The target is an HTH luxR-type domain-containing protein from Planctomycetota, possibly a single domain of it: MRRHQAQMETWMPPDQTAGPTIRWPPLFPAKTWRRLVKRLGLSKRQAEVAALLCRECLVADIASELGISHDAVRHHSKRLFRKLGVKSRVGVVLSIVHARRGGTAPYMRM

The starting design is a 78-residue minibinder: DEDADFDAEDIAFAARAAARGDEEGYERVKRRLKSKKFSTSRLLRIIYAFVRHGLDSAEDVFEIIQKVADENDELDLQ

In silico complex, binder last:
């Protein structure tokens, strides 16, 4: 029985027996993700890399998924880090989480 | 391994604390983050659990996580 037909599924289409290259379901629904991409000013490629970084994908997994070289993944990742002002993939994920809030929460600290 | 124990129980604990507004559980997560070295994978799992339970505003936990991650390799992309 199928419970999730949207991109909000709890895990990736590959079954659990294959040890998938993408380990986690998307952190946000597709509509929310598109809004975050626009708010953060990410290029299409940066958005694709960022989405996979949020899902615990290795460089090799990202390269395979996007059909590009490891070097290209690292290049796009470095540009993404610079655009977001972060040093690591954890920083990327946290930037996206903060952007989802819009920085307008009534109790947000300076 | 300690990672296996943290993965199964601490994520479930964090999710439960988040869902109930459990301040003691929340403080326990912060203490554990400060007392142990965590892999990038573990840190991401904790962030994921908080976000999935609507705790996007857990800024003090997220700040601790960011500091721990910044002490690791900059491009811990493996």
């Amino acid at each position: 029985m199928r419970r999730h037909q949207a991109q909000m599924e709890t895990w990736m289409p590959p079954d659990q027996t294959a040890g998938p290259t993408i380990r986690w379901p998307p952190l946000f629904p597709a509509k929310t993700w598109r809004r975050l991409v626009k708010r953060l000013g990410l290029s299409k490629r940066q958005a694709e890399v960022a989405a996979l970084l949020c899902r615990e994908c290795l460089v090799a997994d990202i390269a395979s998924e996007l059909g590009i070289s490891h070097d290209a993944v690292r290049h796009h990742s470095k540009r993404l880090f610079r655009k977001l002002g972060v040093k690591s993939r954890v920083g990327v994920v946290l930037s996206i989480v903060h952007a989802r809030r819009g920085g307008t929460a009534p109790y947000m600290r300076m | 391994d300690e990672d296996a124990d943290f993965d199964a129980e601490d994520i479930a604990f964090a999710a439960r604390a988040a869902a109930r507004g459990d301040e003691e559980g929340y403080e326990r997560v912060k203490r554990r983050l400060k007392s142990k070295k965590f892999s990038t994978s573990r840190l991401l799992r904790i962030i994921y659990a908080f976000v999935r339970h609507g705790l996007d505003s857990a800024e003090d936990v997220f700040e601790i996580i960011q500091k721990v991650a910044d002490e690791n390799d900059e491009l811990d992309l493996q």

The binder's third and fourth helices rest on a hydrophobic patch formed by the target's Val90, Val93, Leu94 and Val97. Charged target residues, including Glu56, Lys87, Arg89 and Arg101, surround it. All structures and binding effects here come from computation rather than measurement.

Binder Asp56 forms a salt bridge with target Arg100, Phe62 packs on target Leu94, and Glu74 has no steady partner. Is D56T+F62M+E74I a predicted gain, a loss, or neutral for binding? A loss. Met62 still meets Leu94, but Thr56 holds no contact, nor does Ile74. The missing charge pair may matter, though no edit is tested alone.

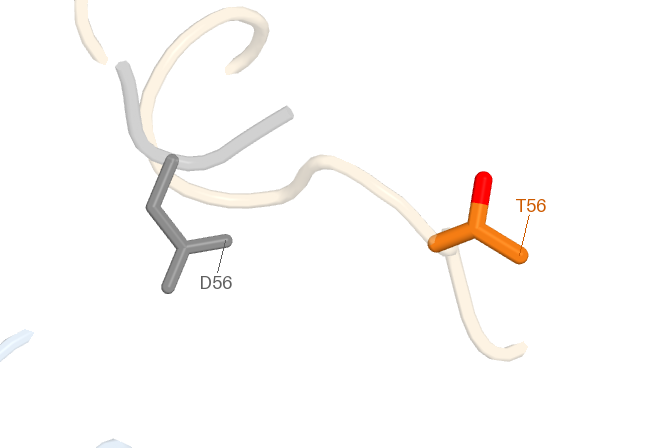
D56T, with the old binder laid onto the new pose and no target residue near enough to draw; close-ups show old side chains gray, new ones orange and target residues blue. Throughout, dashed lines are the polar contacts of just the one model drawn; only those that persist from model to model count as bonds in the text.

Binder Ser41 hydrogen-bonds to target Glu56, and Leu44 sits against target Arg89, Val90 and Val93. Does S41N+L44F+E74F reduce predicted affinity? Yes, it seems to fall. Phe44 adds contact with Glu56, but Asn41 loses the hydrogen bond and Phe74 finds no partner. The larger side chains may fit this edge poorly.

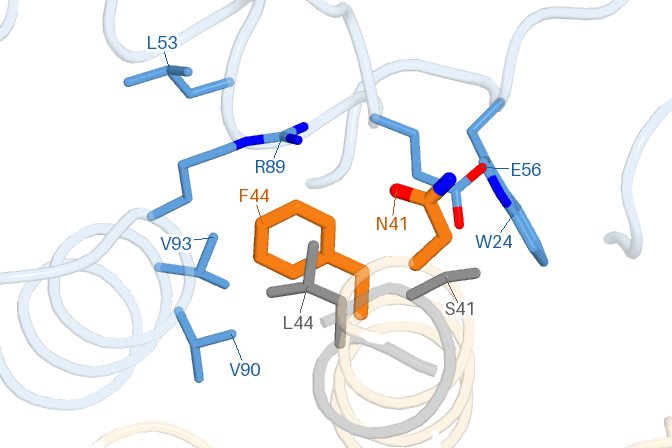
L44F and S41N near target Glu56, Arg89, Val90 and Val93.

Binder Ile65 only grazes target Val90, as Gln66 does target Leu94. Is I65F+Q66V predicted to improve on the current lead, still the starting design? No, it is a step backward. The binder shifts, with Phe65 on Leu94 and Val66 on target Tyr107. These added contacts do not explain the decline.

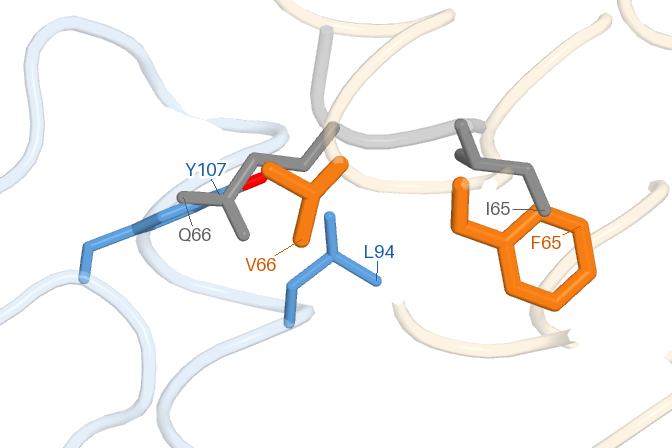
Q66V and I65F near target Leu94 and Tyr107, with the old binder laid onto the new pose.

Binder Ala69 rests on target Val90. How should A69Y affect complex formation? It is predicted to be disfavoured. Tyr69 hydrogen-bonds to target Lys87 and Ser88 and packs on Val90, Gly91 and Leu94, yet binder Ser41 loosens against target Glu56. Perhaps the ring needs more room than this spot offers.

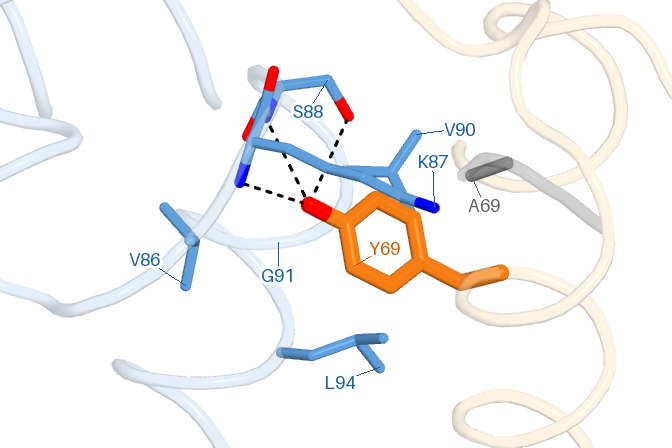
A69Y among target Lys87, Ser88, Val90, Gly91 and Leu94.

Binder Gln78 makes a backbone-to-backbone hydrogen bond with target Val59. Would Q78G make modelled binding better or worse? Neither. Gly78 only brushes the target, so this terminal bond appears dispensable.

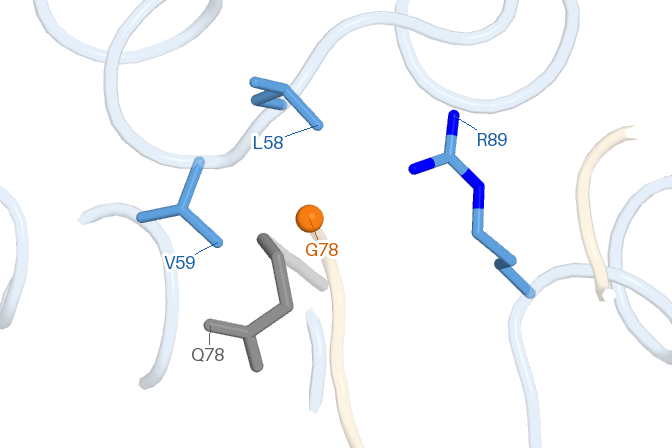
Q78G beside target Leu58, Val59 and Arg89.

Binder Ile47 covers target Val93 and Leu94, Arg52 skims target Pro25 and Pro26, and Asp70 leans on target Lys87. Does I47L+R52Y+D70G count as a gain, a loss, or neutral? A predicted loss. Leu47 keeps both partners and Tyr52 reaches target Met8 and Trp11, but Gly70 loses contact. Removing an acid near Lys87, or putting flexible glycine in a helix, could contribute.

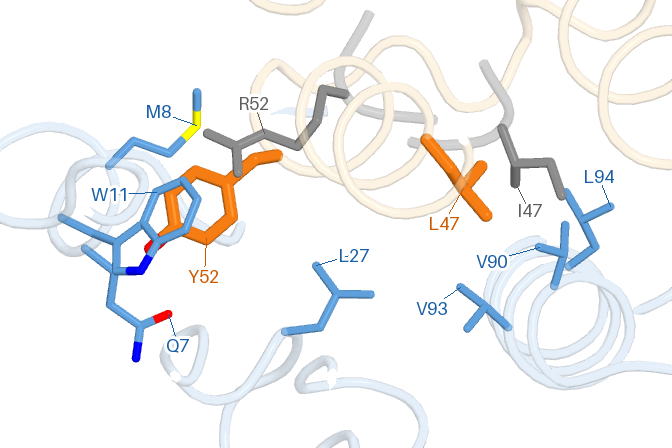
I47L and R52Y near target Met8, Trp11, Val93 and Leu94.

Binder Phe62 lies against target Leu94. Does F62R lower affinity? Yes, in the prediction. Arg62 scarcely reaches Leu94, and binder Glu59 loses its salt bridge to target Arg101. In this setting, arginine seems to cover the leucine less well than the ring does.

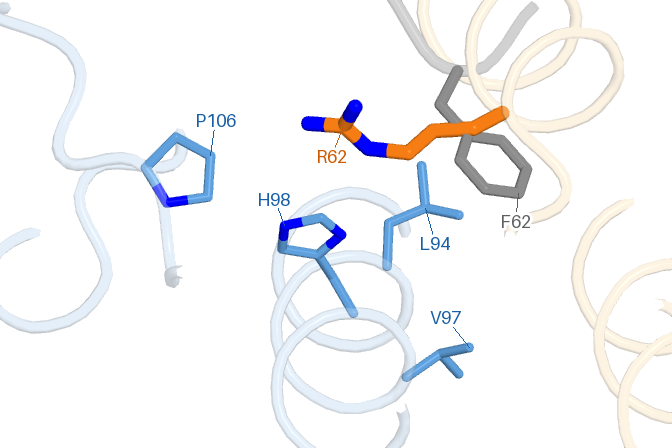
F62R near target Leu94, Val97 and His98.

Binder Arg45 packs on target Trp24 and pairs with target Glu56, while Gln66 lightly touches target Leu94. Is R45Q+Q66D a predicted improvement? No, it is roughly equal. Gln45 keeps Trp24 but forfeits the salt bridge, and Asp66 meets Leu94. Either the bridge matters little or the edits offset each other.

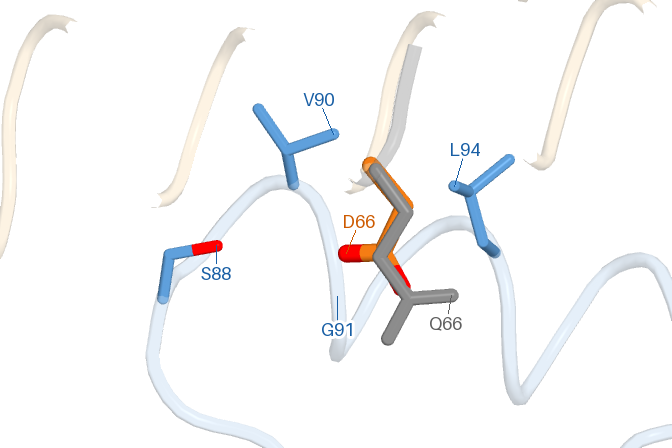
Q66D near target Ser88, Val90, Gly91 and Leu94.

Binder Leu77, in the tail, touches target Val59. What does L77I do to complex formation? It is predicted to leave it unaffected. Ile77 adds target Leu53, Ser77 and Phe81, while binder Ser41 and Arg45 lose contacts with target Glu56, possibly an even trade.

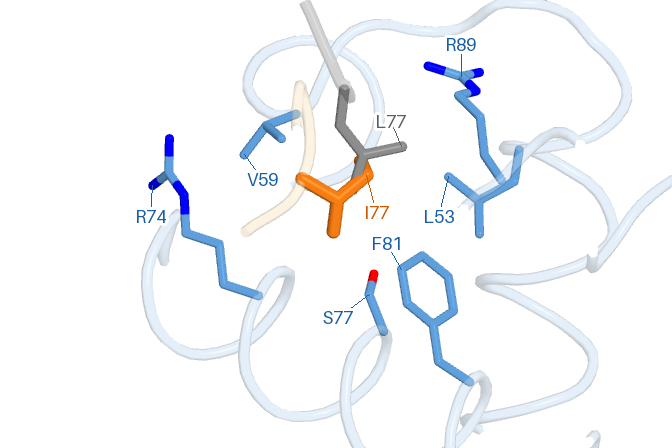
L77I among target Leu53, Val59, Ser77 and Phe81.

Binder Ile47 lies on target Val93 and Leu94, Tyr48 on target Trp24 and Leu27, and Glu74 is free. Would I47N+Y48K+E74D bind better or worse? Far worse, by prediction. No reliable bound arrangement emerges, so contacts cannot be read. Polar asparagine facing the hydrophobic patch is a plausible cause, but it is not isolated.

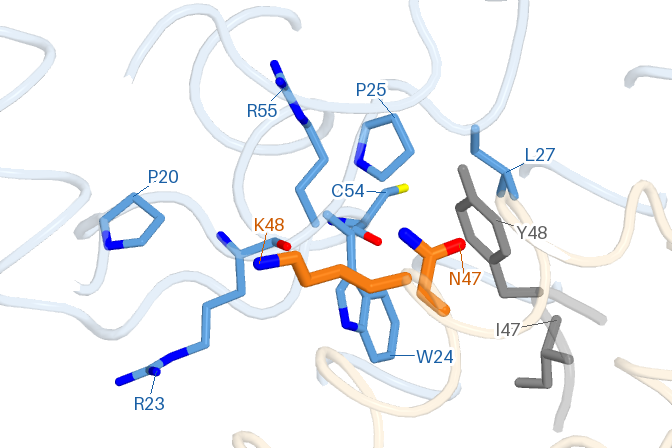
Y48K and I47N near target Trp24, Pro25 and Leu27, with the mutant laid onto the earlier design's pose.

Binder Leu44 touches target Arg89, Val90 and Val93, while Arg45 and Glu59 pair with target Glu56 and Arg101 respectively. Is L44W+R45L+E59T a gain, a loss, or neutral? A loss is predicted. The binder moves, both salt bridges vanish, and Trp44 leaves the valines for the target's Trp24 and Cys54 to Glu56. Tryptophan may be too large for leucine's place.

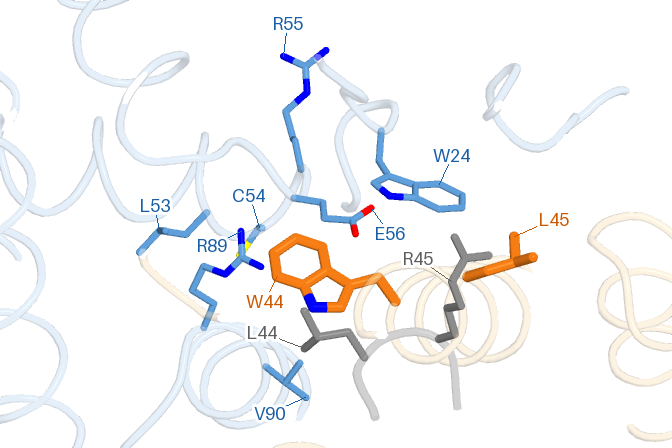
L44W and R45L near target Trp24, Cys54, Glu56 and Arg89.

Binder Glu59 pairs with target Arg101, and Leu77 contacts target Val59. Does E59M+L77I weaken binding? No, predicted affinity seems steady. Met59 packs on target His98 and Arg101, and Ile77 on Val59 and target Arg74. Packing may stand in for the lost charge pair.

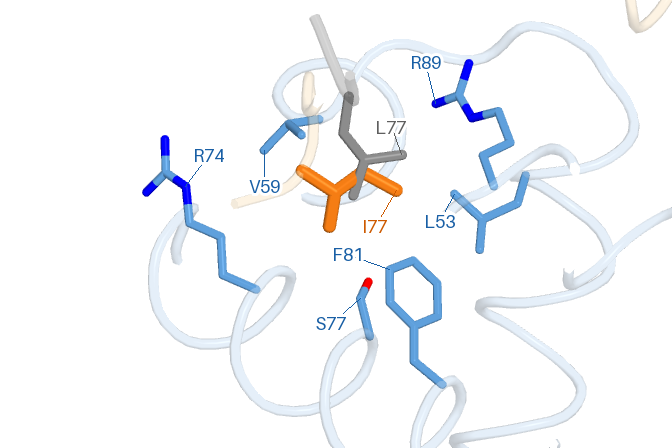
L77I near target Val59, Arg74 and Phe81.

Binder Thr40 leans on target Arg89, and Gln78 bonds to the backbone of target Val59. Is T40A+Q78E expected to beat the current lead? No, they are about level. Ala40 keeps Arg89, and Glu78 swaps the backbone bond for a salt bridge to target Arg74, which may be too exposed to add much.

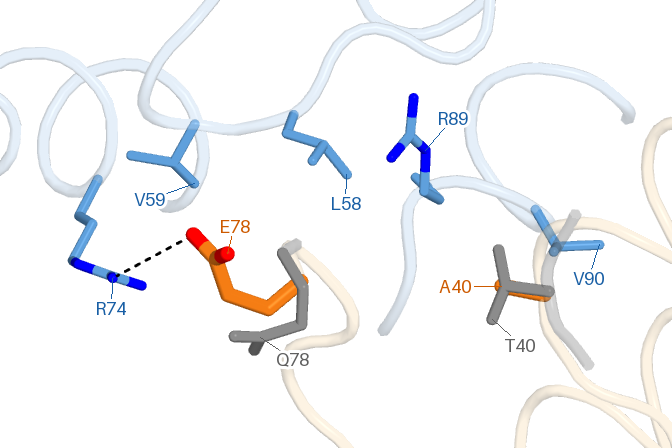
Q78E and T40A near target Val59, Arg74 and Arg89.

Binder Gln66 makes only glancing contact with target Leu94. How does Q66L bear on complex formation? It is predicted to be favoured, and this mutant becomes the current lead. Leu66 packs on Leu94 and target Tyr107, probably extending the hydrophobic interface with a side chain that also suits a helix.

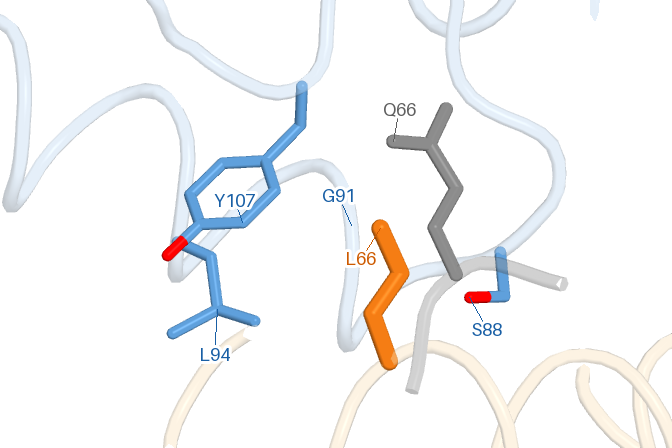
Q66L beside target Leu94 and Tyr107.

In this lead, binder Ser57 grazes target Arg101, Phe62 packs on target Leu94 and Tyr107, and Ala69 touches target Val90. Would S57I+F62R+A69G make modelled binding better or worse? Better, and all three edits carry forward. The binder shifts, with Arg62 keeping both partners and Ile57 and Gly69 making only faint contact. Binder Ile65 gains Leu94, Asp70 hydrogen-bonds to target Ser88, and Asp56 replaces Glu59 in pairing with Arg101. Since F62R alone fares worse in the starting design, its effect likely depends on its neighbours, and glycine may let the helix settle differently.

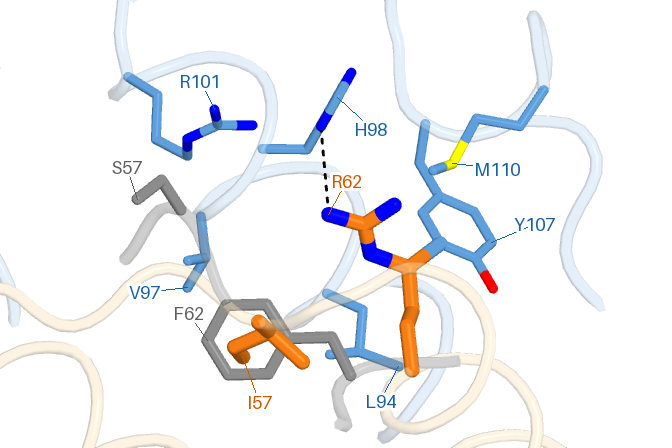
F62R and S57I near target Leu94, Arg101 and Tyr107.

Binder Leu44 now touches target Glu56, Arg89 and Val93, and Asp70 bonds to target Ser88. Is L44R+D70Q a gain, a loss, or neutral? A large predicted loss. The binder shifts, Arg44 sits close to the like-charged Arg89, and Gln70 rests on target Lys87 without the Ser88 bond. Repulsion and the missing bond may outweigh new salt bridges from the binder's tail to Arg89.

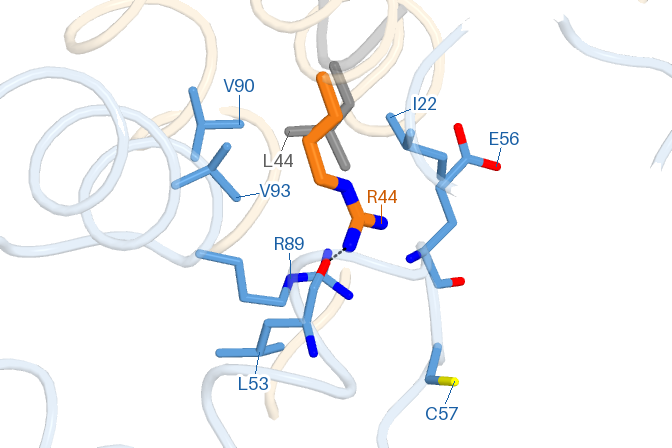
L44R among target Leu53, Glu56, Arg89 and Val93.

Binder Tyr26 has no steady target contact, while Tyr48 packs on target Trp24 and Leu27 and hydrogen-bonds to the backbone of target Cys54. Does Y26H+Y48A reduce affinity? No, predicted affinity seems to rise, and both edits are kept. The pose changes, His26 makes no steady contact, and Ala48 just skims Leu27. Contacts alone do not explain the gain, though removing the ring may let the helix seat more comfortably.

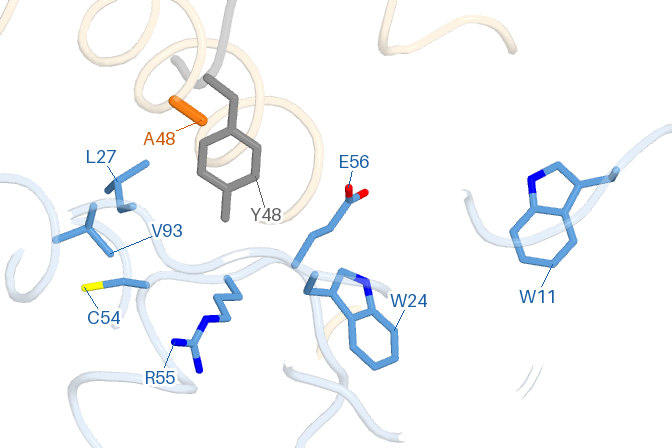
Y48A near target Trp24, Leu27 and Cys54.

The best design overall carries Y26H+Y48A+S57I+F62R+Q66L+A69G and is predicted to bind far better than the start, with a confidently modelled interface: DEDADFDAEDIAFAARAAARGDEEGHERVKRRLKSKKFSTSRLLRIIAAFVRHGLDIAEDVREIILKVGDENDELDLQ

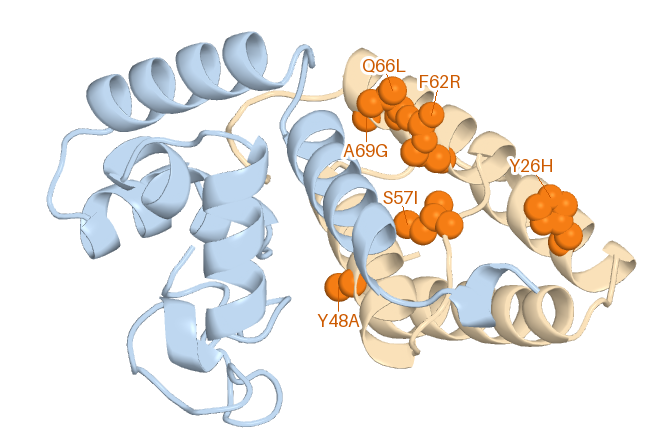
The final complex, with the target pale blue, the binder pale orange and side chains that differ from the start as orange spheres.

The predictions favor medium-sized aliphatic side chains over the target's hydrophobic patch. Binder Leu43 covers target Val90, Leu44 and Ile47 cover Val93, and Val51 meets Leu27 and Val97. Target Leu94 gathers binder Ile47, Arg62, Ile65 and Leu66, with leucine at 66 the only gain traced to a single edit. Small residues at binder positions 48 and 69 accompany improvements, though only alongside other edits.

At the rim, the best model pairs binder Arg45 with target Glu56, Asp56 with target Arg101, and Asp70 with target Ser88 and Lys87. The two acids look worth keeping, while the binder's tail tolerates change. The predictions argue against tyrosine at binder position 69 and, less directly, against aromatic or positive residues at 44 and a polar one at 47. Throughout, they appear to reward a comfortable fit on the patch more than extra contacts.